Client: The target is a CBS domain-containing protein from an Elusimicrobiota bacterium: MICPDCAHVNIDGADNCEECNTDLSAVCAAPQGLTKKIIEGTIADLQPRDAITVDPRQSIPDVIKLMREKKTGCILVVENGDVSGIMTERDLLFGVAGVKDPEDADMMALMHPDPVCLKEDDPVSFAFHHMSVGGFRHIPILRQSGTLGMISARDLLSYLSPPK

The starting nanobody is: QVQLQESGGGLVQAGGSLRLSCAVSGITFSNYAFYWYRQAPGKQRELVAIIFIDGIRMYADSAKGRFTISRDNTKNTVYLQMDNLKPEDTAVYYCNAFRGTGDYWGQGTQVTVSS

Predicted structure:
């Protein structure tokens, strides 16, 4: 990085210029790597997939089978065209563990109601915020096509991770 | 030229109902998702409801069970039926159309709910 006072080239992350001892900590606040991707990226860069929807009357075993076939860890519960809630593999696992017969698990009791929806043109920082502060691992997305999509915490982590 | 024109706002007593309309021109209506947003004085604009191109609907917690978004592709109109209105629903309500880089807003319609 270049010192703003003397134009000496310093190593990235230097606290002080080695030539003139100027404090470089404000210059080093420029986004880099992980922070740059969060600030400059949009949710479109996470490549939201089709949201998988289920009717609340479907059996839990059939929903689990559907999730495996579609390779998704999350589904939206849709009743009469209205999104009623969101449910993950973890929610299903806990629900099944709480009953003797998986057919007896109650989808409406297991789901998380009132999911937040973001847009594909929203900043990645919005997804990061909702996942970190709100505790959500999956977020419904309004895609640029006007269709309902989904992103996961795994999608965010993959986007932010360097190769290796 | 894209135009979204909201109507149906006004003054209503608490517990009452209003139906907002958003007439849309200048776009292929069936290709767009639509929202209703609202903004109370001194507050940030907040999402109220979404209707996707396939007719799936989502609602904010504050609207769920009381408000219904719908679309009529033959009339190029989006509706918000608001029932059991409360004073905290007082706001300017905006219709929005979203697709691709197109993000179009109406002028807004005032809804005032008196106690």
């Amino acid at each position: 990085m270049i010192c703003p006072d003397c134009a000496h080239v310093n190593i990235d992350g230097a606290d002080n210029c080695e030539e003139c001892n100027t404090d470089l900590s404000a210059v080093c606040a420029a986004p880099q790597g992980l922070t740059k991707k969060i600030i400059e990226g949009t949710i479109a860069d996470l490549q939201p997939r089709d949201a998988i929807t289920v009717d609340p009357r479907q059996s839990i075993p059939d929903v689990i089978k559907l999730m495996r076939e579609k390779k998704t860890g999350c589904i939206l519960v849709v009743e009469n065209g209205d999104v009623s809630g969101i449910m993950t593999e973890r929610d299903l696992l806990f629900g099944v563990a709480g009953v003797k017969d998986p057919e007896d698990a109650d989808m409406m009791a297991l789901m998380h109601p009132d999911p937040v929806c973001l847009k594909e043109d929203d900043p990645v920082s919005f997804a990061f915020h909702h996942m970190s502060v709100g505790g959500f691992r999956h977020i419904p997305i309004l895609r640029q096509s006007g269709t309902l999509g989904m992103i996961s915490a795994r999608d965010l982590l993959s986007y932010l991770s360097p190769p290796k | 030229q894209v135009q979204l024109q909201e109507s149906g706002g006004g003054l209503v007593q608490a517990g009452g109902s209003l139906r907002l309309s958003c007439a849309v021109s200048g776009i292929t209506f069936s290709n767009y998702a639509f929202y209703w947003y609202r903004q109370a004085p001194g507050k940030q604009r907040e999402l109220v409801a979404i209707i996707f191109i396939d007719g799936i609907r989502m609602y904010a917690d504050s609207a769920k069970g009381r408000f219904t978004i719908s679309r009529d592709n033959t009339k190029n109109t989006v509706y918000l039926q608001m029932d059991n209105l409360k004073p905290e629903d007082t706001a300017v309500y905006y219709c929005n159309a979203f697709r691709g880089t197109g993000d179009y807003w109406g002028q807004g319609t005032q809804v005032t709910v008196s106690s």

How does it sit?

Consultant: Every structure and binding effect here is inferred by computation, not observed. Numbering runs sequentially along each chain, without an antibody scheme. The binder's CDR2 lies against target Gly81 to Val83 and Gly146 to Leu148, while CDR1 and CDR3 meet target Lys119 and Leu142. Binder framework residues reach target Asp114. Each design modifies the template, meaning the best design so far.

Client: Binder Ile53 packs against target Gly146 and Thr147, with a backbone hydrogen bond to Gly146. What does Ile53→Val do?

Consultant: It outperforms the start in silico and becomes the template. Valine keeps the bond and packing at Gly146, but no new contact explains the gain.

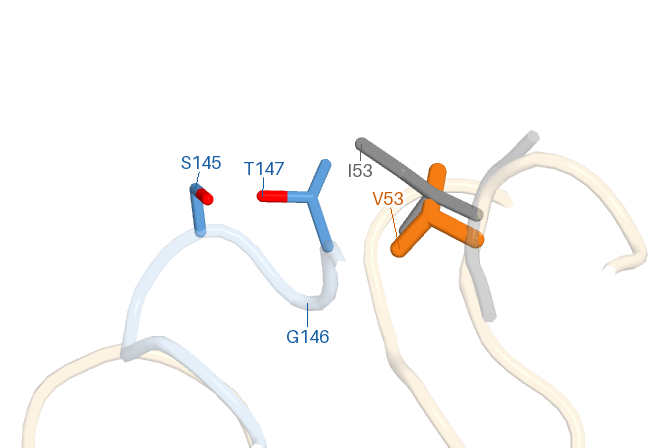
Ile53→Val near target Gly146 and Thr147, with the old side chain gray, the new one orange and target residues blue. In every panel, a dashed line is a polar contact in that particular model; the discussion ignores those that don't recur across predictions.

Client: Binder Tyr35 rests on target Lys119 and Leu142, hydrogen-bonding to the lysine. What about Tyr35→Glu?

Consultant: This outperforms the template in silico and is carried forward. Glutamate still touches Leu142 and forms a salt bridge with Lys119, whose positive charge probably favors an acidic partner.

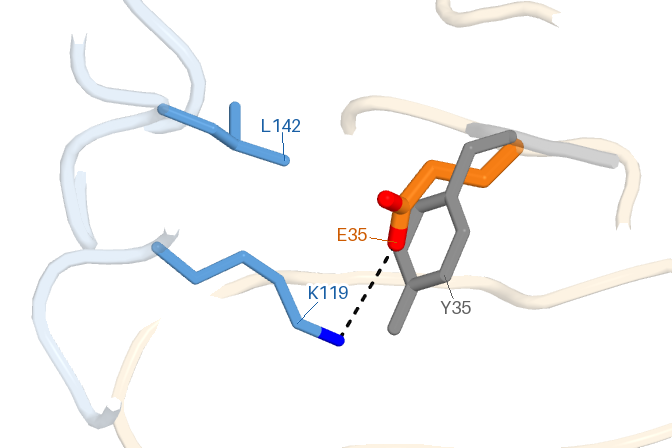
Tyr35→Glu beside target Lys119 and Leu142.

Client: And Glu35→Tyr + Ile56→Asn? Binder Glu35 pairs with target Lys119, and binder Ile56 lies on target Leu148.

Consultant: The design underperforms by a wide margin in silico. The pose shifts, with Tyr35 meeting target Lys119 and Asp122 and Asn56 finding no stable partner. Losing both a salt bridge and a hydrophobic contact is the likely cause.

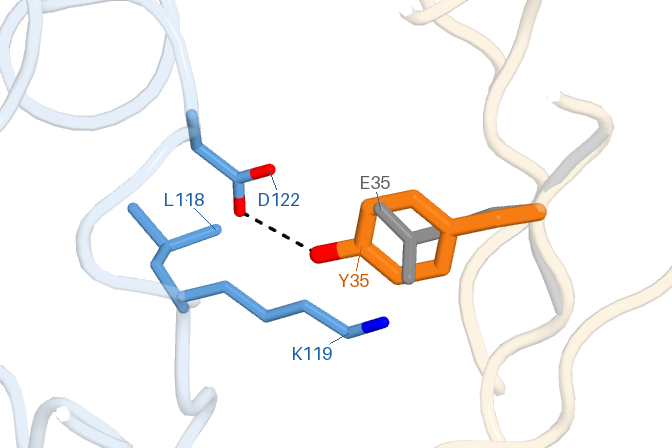
Glu35→Tyr near target Lys119 and Asp122, with the old binder overlaid on the new pose.

Client: Binder Phe52 covers target Leu142, Thr147 and Leu148. How does Phe52→Ile fare?

Consultant: In silico, it underperforms. Isoleucine no longer reaches Leu142. Binder Met58 picks up Leu148, but binder Glu35 loses Leu142 and binder Ile56 loses Leu148. The broad ring seems to fill this patch better.

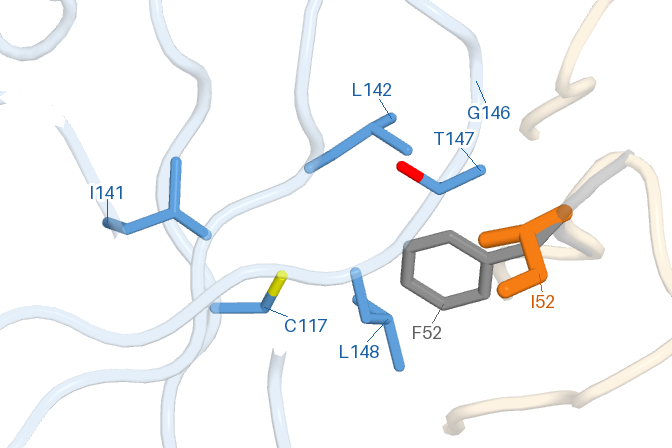
Phe52→Ile among target Leu142, Thr147 and Leu148.

Client: What about Asn96→Asp, where the binder only grazes target Lys119?

Consultant: It ties with the template in silico, so it is not kept. Aspartate makes no lasting contact, suggesting that an acid must be well placed to benefit from Lys119.

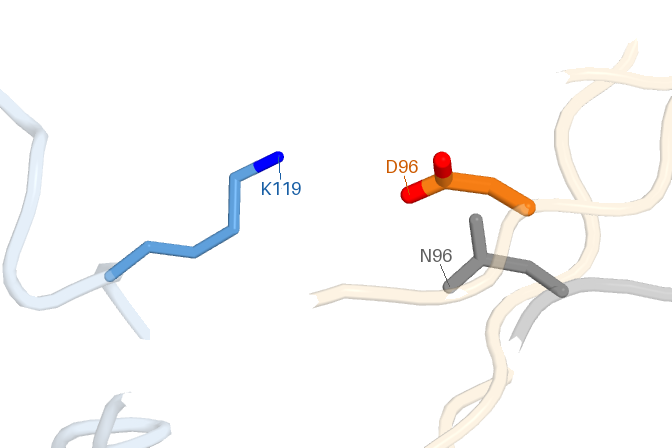
Asn96→Asp near target Lys119.

Client: Binder Ile56 sits against target Leu148. What happens with Ile56→Glu?

Consultant: It underperforms heavily in silico and has no reliable pose. A charged group is probably a poor neighbor for leucine, consistent with the earlier design carrying polar Asn56.

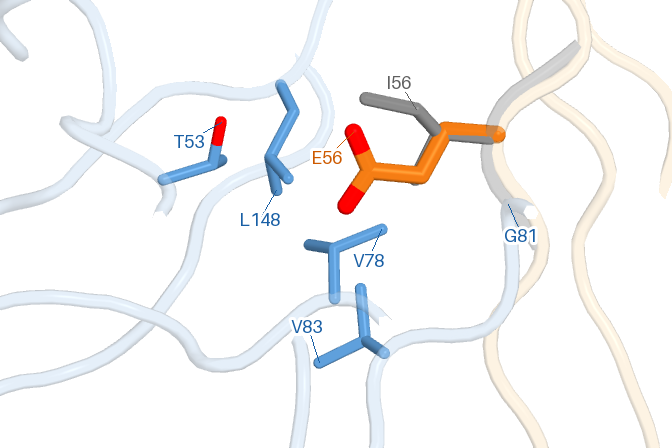
Ile56→Glu near target Val83 and Leu148, overlaid on the template's pose.

Client: And Ile56→Gln + Gly100→Leu? Besides Ile56's contact with target Leu148, this involves binder Gly100, which bonds backbone to backbone with target Gln144.

Consultant: The pair underperforms severely in silico, leaving the placement uncertain. Every polar replacement at 56 accompanies a large drop, so I suspect glutamine, though Leu100 may contribute.

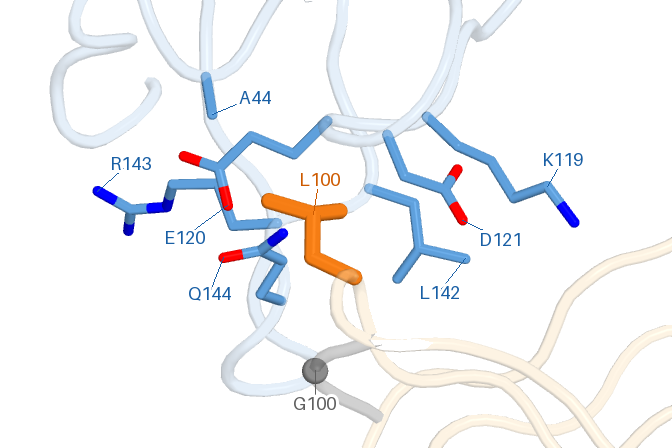
Gly100→Leu near target Arg143 and Gln144, overlaid on the template's pose.

Client: Binder Val53 touches target Gly146 and Thr147, and binder Phe98 spans target Lys119, Asp121 and Leu142. What of Val53→Thr + Phe98→Leu?

Consultant: The result is level in silico, and the template stays. Threonine adds a hydrogen bond to Gly146's backbone but loses Thr147. Leucine retains only Leu142, and binder Asp103 loses its salt bridge to Lys119. The mutations may offset each other, or both may matter little.

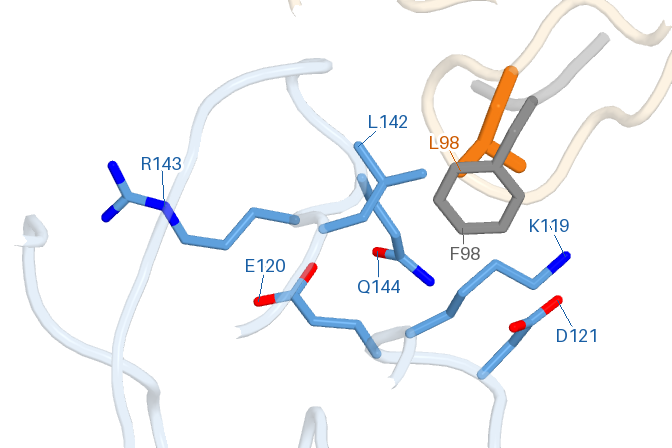
Phe98→Leu near target Lys119, Asp121 and Leu142.

Client: Binder Thr101 just brushes target Gln144. How about Thr101→Leu?

Consultant: It matches the template in silico and is set aside. Leucine only skims target Asp121 and Gln144, a polar edge that presumably offers it little. A hydrogen bond also appears between binder Gln44 and target His8, with no evident benefit.

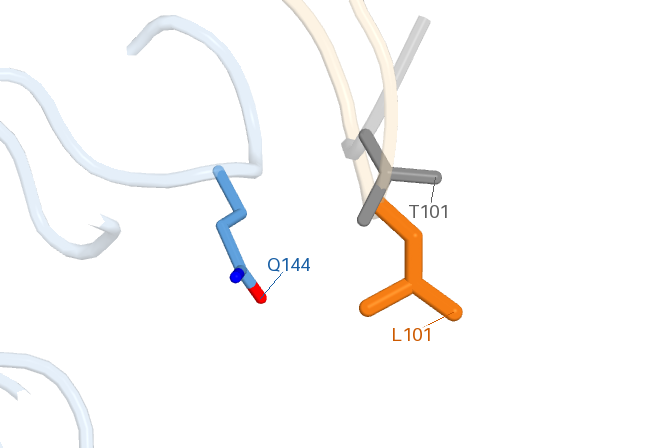
Thr101→Leu beside target Gln144.

Client: What does Phe52→Pro do to the binder's hold on target Leu142, Thr147 and Leu148?

Consultant: That design underperforms in silico. Proline touches both leucines but loses Thr147, while neighboring binder residues gain some packing. Isoleucine and proline lose different contacts, suggesting that neither is large enough to replace the aromatic ring.

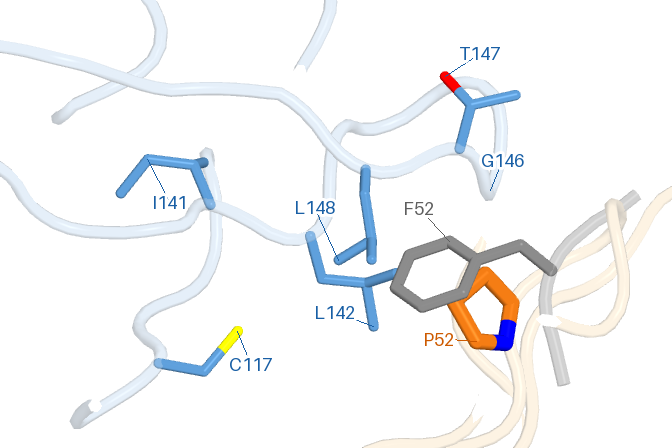
Phe52→Pro among target Leu142, Thr147 and Leu148.

Client: And Asn31→Pro, at a binder position in faint contact with target Ser145?

Consultant: Performance is essentially unchanged in silico, so Asn31 stays. Proline is just as peripheral, which probably explains the tolerance.

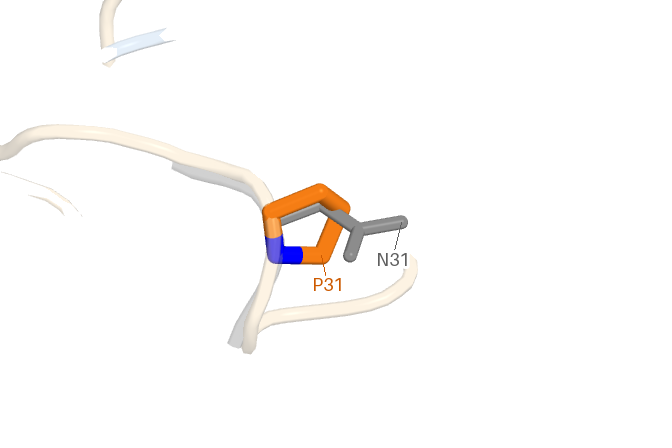
Asn31→Pro, with no target residue close enough to draw.

Client: Binder Gly55 grazes target Gly81, and binder Gly100 has its backbone bond to target Gln144. What about Gly55→Arg + Gly100→Ala?

Consultant: They draw with the template in silico and are not adopted. Arginine hardly engages Gly81, while alanine preserves the bond and adds packing on Gln144. Both apparently fit without contributing much.

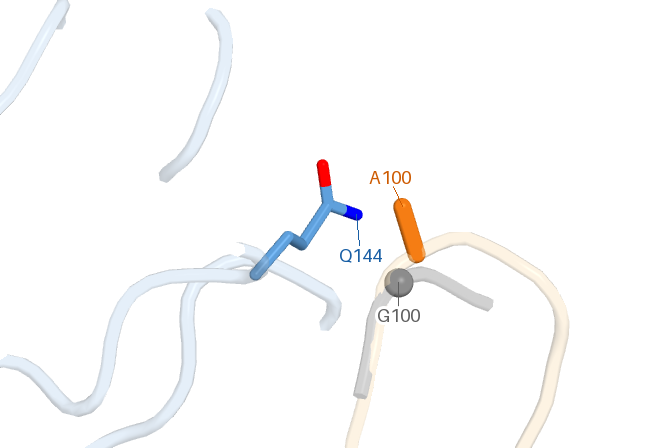
Gly100→Ala beside target Gln144.

Client: How does Tyr59→Lys + Arg99→Ser do? Binder Tyr59 lightly touches target Asp82, and binder Arg99 skims target Gln144 and Ser145.

Consultant: In silico the pair outperforms the template, and both mutations are carried forward. Lys59 forms a salt bridge with Asp82, while Ser99 remains marginal. Binder Phe98 gains target Arg143, and binder Gly100 loses its bond to Gln144. The new charge pair is a plausible reason, but neither mutation is tested alone.

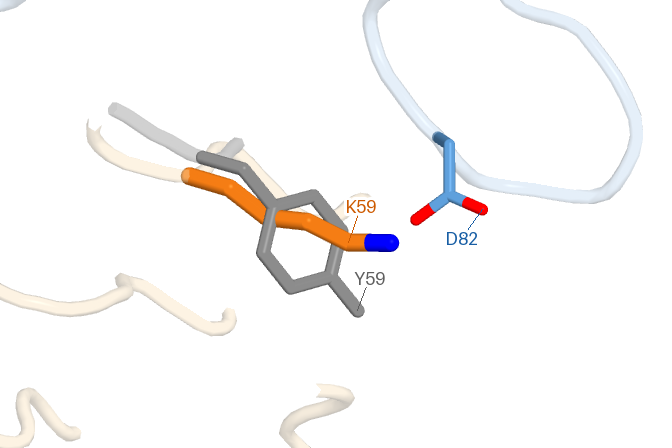
Tyr59→Lys beside target Asp82.

Client: Binder Arg57 forms a salt bridge with target Asp82 and hydrogen bonds to the backbone of target Asn80, Gly81 and Val83. What about Arg57→Trp?

Consultant: It underperforms drastically in silico, with no dependable pose. Tryptophan cannot supply the positive charge, and its bulk may disturb the backbone pairing.

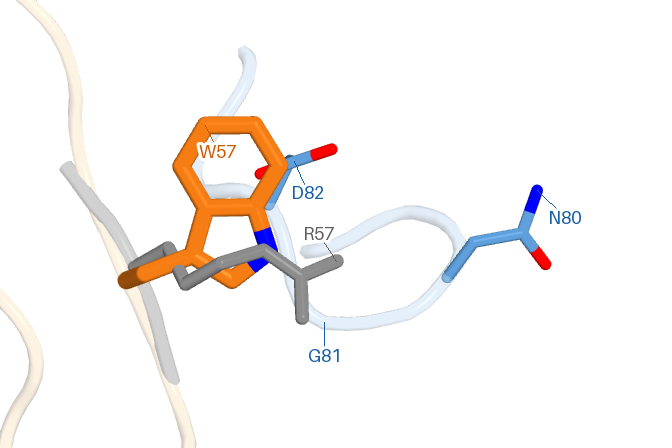
Arg57→Trp near target Asn80, Gly81 and Asp82, overlaid on the template's pose.

Client: Binder Asp103 pairs with target Lys119 but also lies near target Asp121. What does Asp103→Gly do?

Consultant: It comes out even in silico, and Asp103 is retained. Glycine has no persistent contact. Removing an attraction and a repulsion together may roughly cancel.

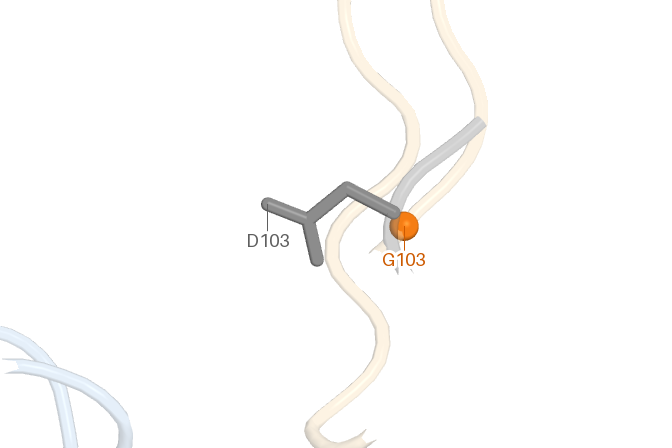
Asp103→Gly, with the old binder overlaid on the new pose and no target residue close enough to draw.

Client: And Gly55→Leu, where the binder passes close to target Gly81?

Consultant: This one underperforms sharply in silico, and no trustworthy pose emerges. The contacts do not explain it. Arginine was tolerated here alongside Ala100 in an earlier template, so I cannot say that only glycine fits.

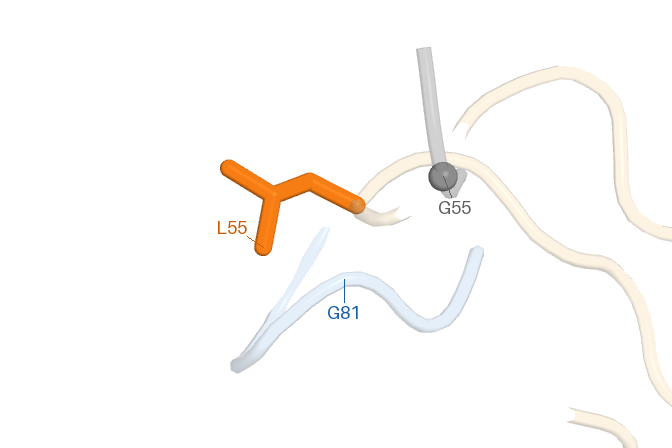
Gly55→Leu near target Gly81, overlaid on the template's pose.

Client: What about Glu35→Tyr + Val53→Thr? Binder Glu35 engages target Lys119 and Leu142, and binder Val53 meets target Gly146 and Thr147.

Consultant: The combination underperforms in silico. Tyrosine hydrogen-bonds to Lys119 in place of the salt bridge, and binder Tyr37 loses its own bond to that lysine. Threonine again trades Thr147 packing for an extra bond to Gly146. Tyr35 is the likelier cause, since the earlier single mutation favored glutamate.

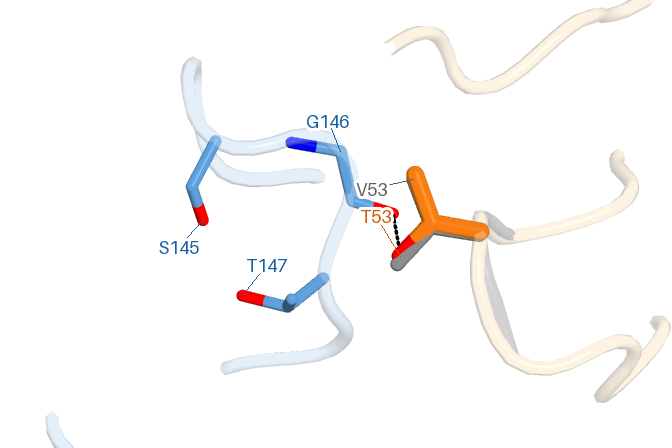
Val53→Thr near target Gly146 and Thr147.

Client: Binder Ala33 nestles against target Leu142 and Gly146, and binder Arg57 binds along target Asn80 to Val83. How does Ala33→Trp + Arg57→Gln fare?

Consultant: It underperforms greatly in silico and cannot be placed with confidence. Tryptophan may crowd the space alanine occupies, and glutamine lacks the charge to pair with target Asp82. Either could be responsible.

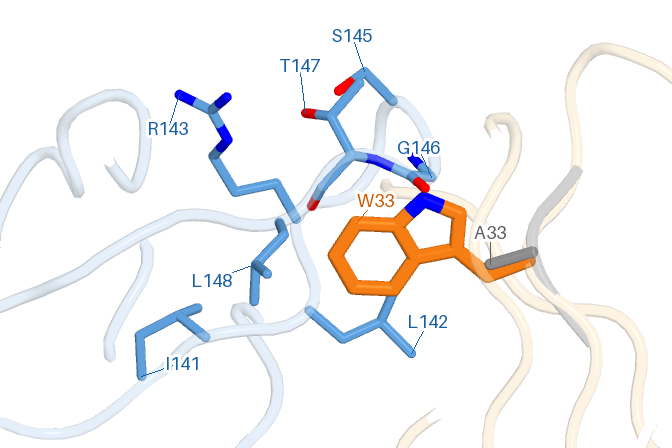
Ala33→Trp near target Leu142 and Gly146, overlaid on the template's pose.

Client: Which design is best overall?

Consultant: The one carrying Tyr35→Glu + Ile53→Val + Tyr59→Lys + Arg99→Ser. It far outperforms the start in silico, and its interface is predicted with confidence. Its sequence is: QVQLQESGGGLVQAGGSLRLSCAVSGITFSNYAFEWYRQAPGKQRELVAIIFVDGIRMKADSAKGRFTISRDNTKNTVYLQMDNLKPEDTAVYYCNAFSGTGDYWGQGTQVTVSS

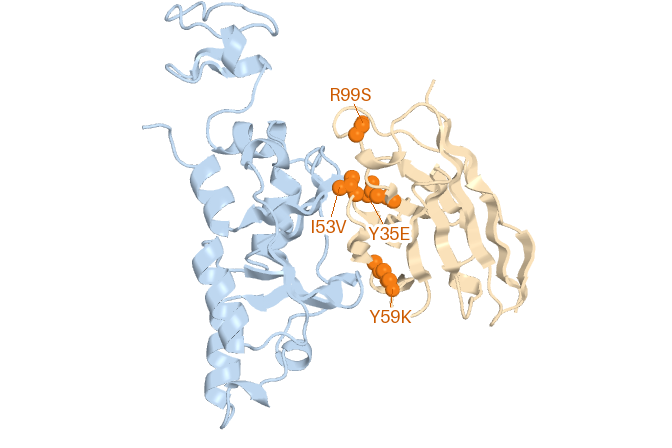
The whole final complex, with the target pale blue, the binder pale orange and side chains that differ from the start as orange spheres.

Client: So what does this target want from a binder?

Consultant: The predictions favor hydrophobic packing flanked by matched charges. Target Leu142, Thr147 and Leu148 suit an aromatic ring at binder 52, with nonpolar Ile56 beside it and compact Val53 against target Gly146. Binder Ile50 and Met58 extend the packing to target Cys117, though neither is varied. On one flank, target Lys119 favors glutamate at binder 35. On the other, target Asp82 and its neighboring backbone favor arginine at 57, probably helped by lysine at 59.

The predictions argue against smaller side chains at binder 52, polar ones at 56, leucine at 55 and loss of Arg57. Bulk at 33 is suspect, though never tested alone. The mutations tried at binder 31, 96, 101 and 103 make little predicted difference.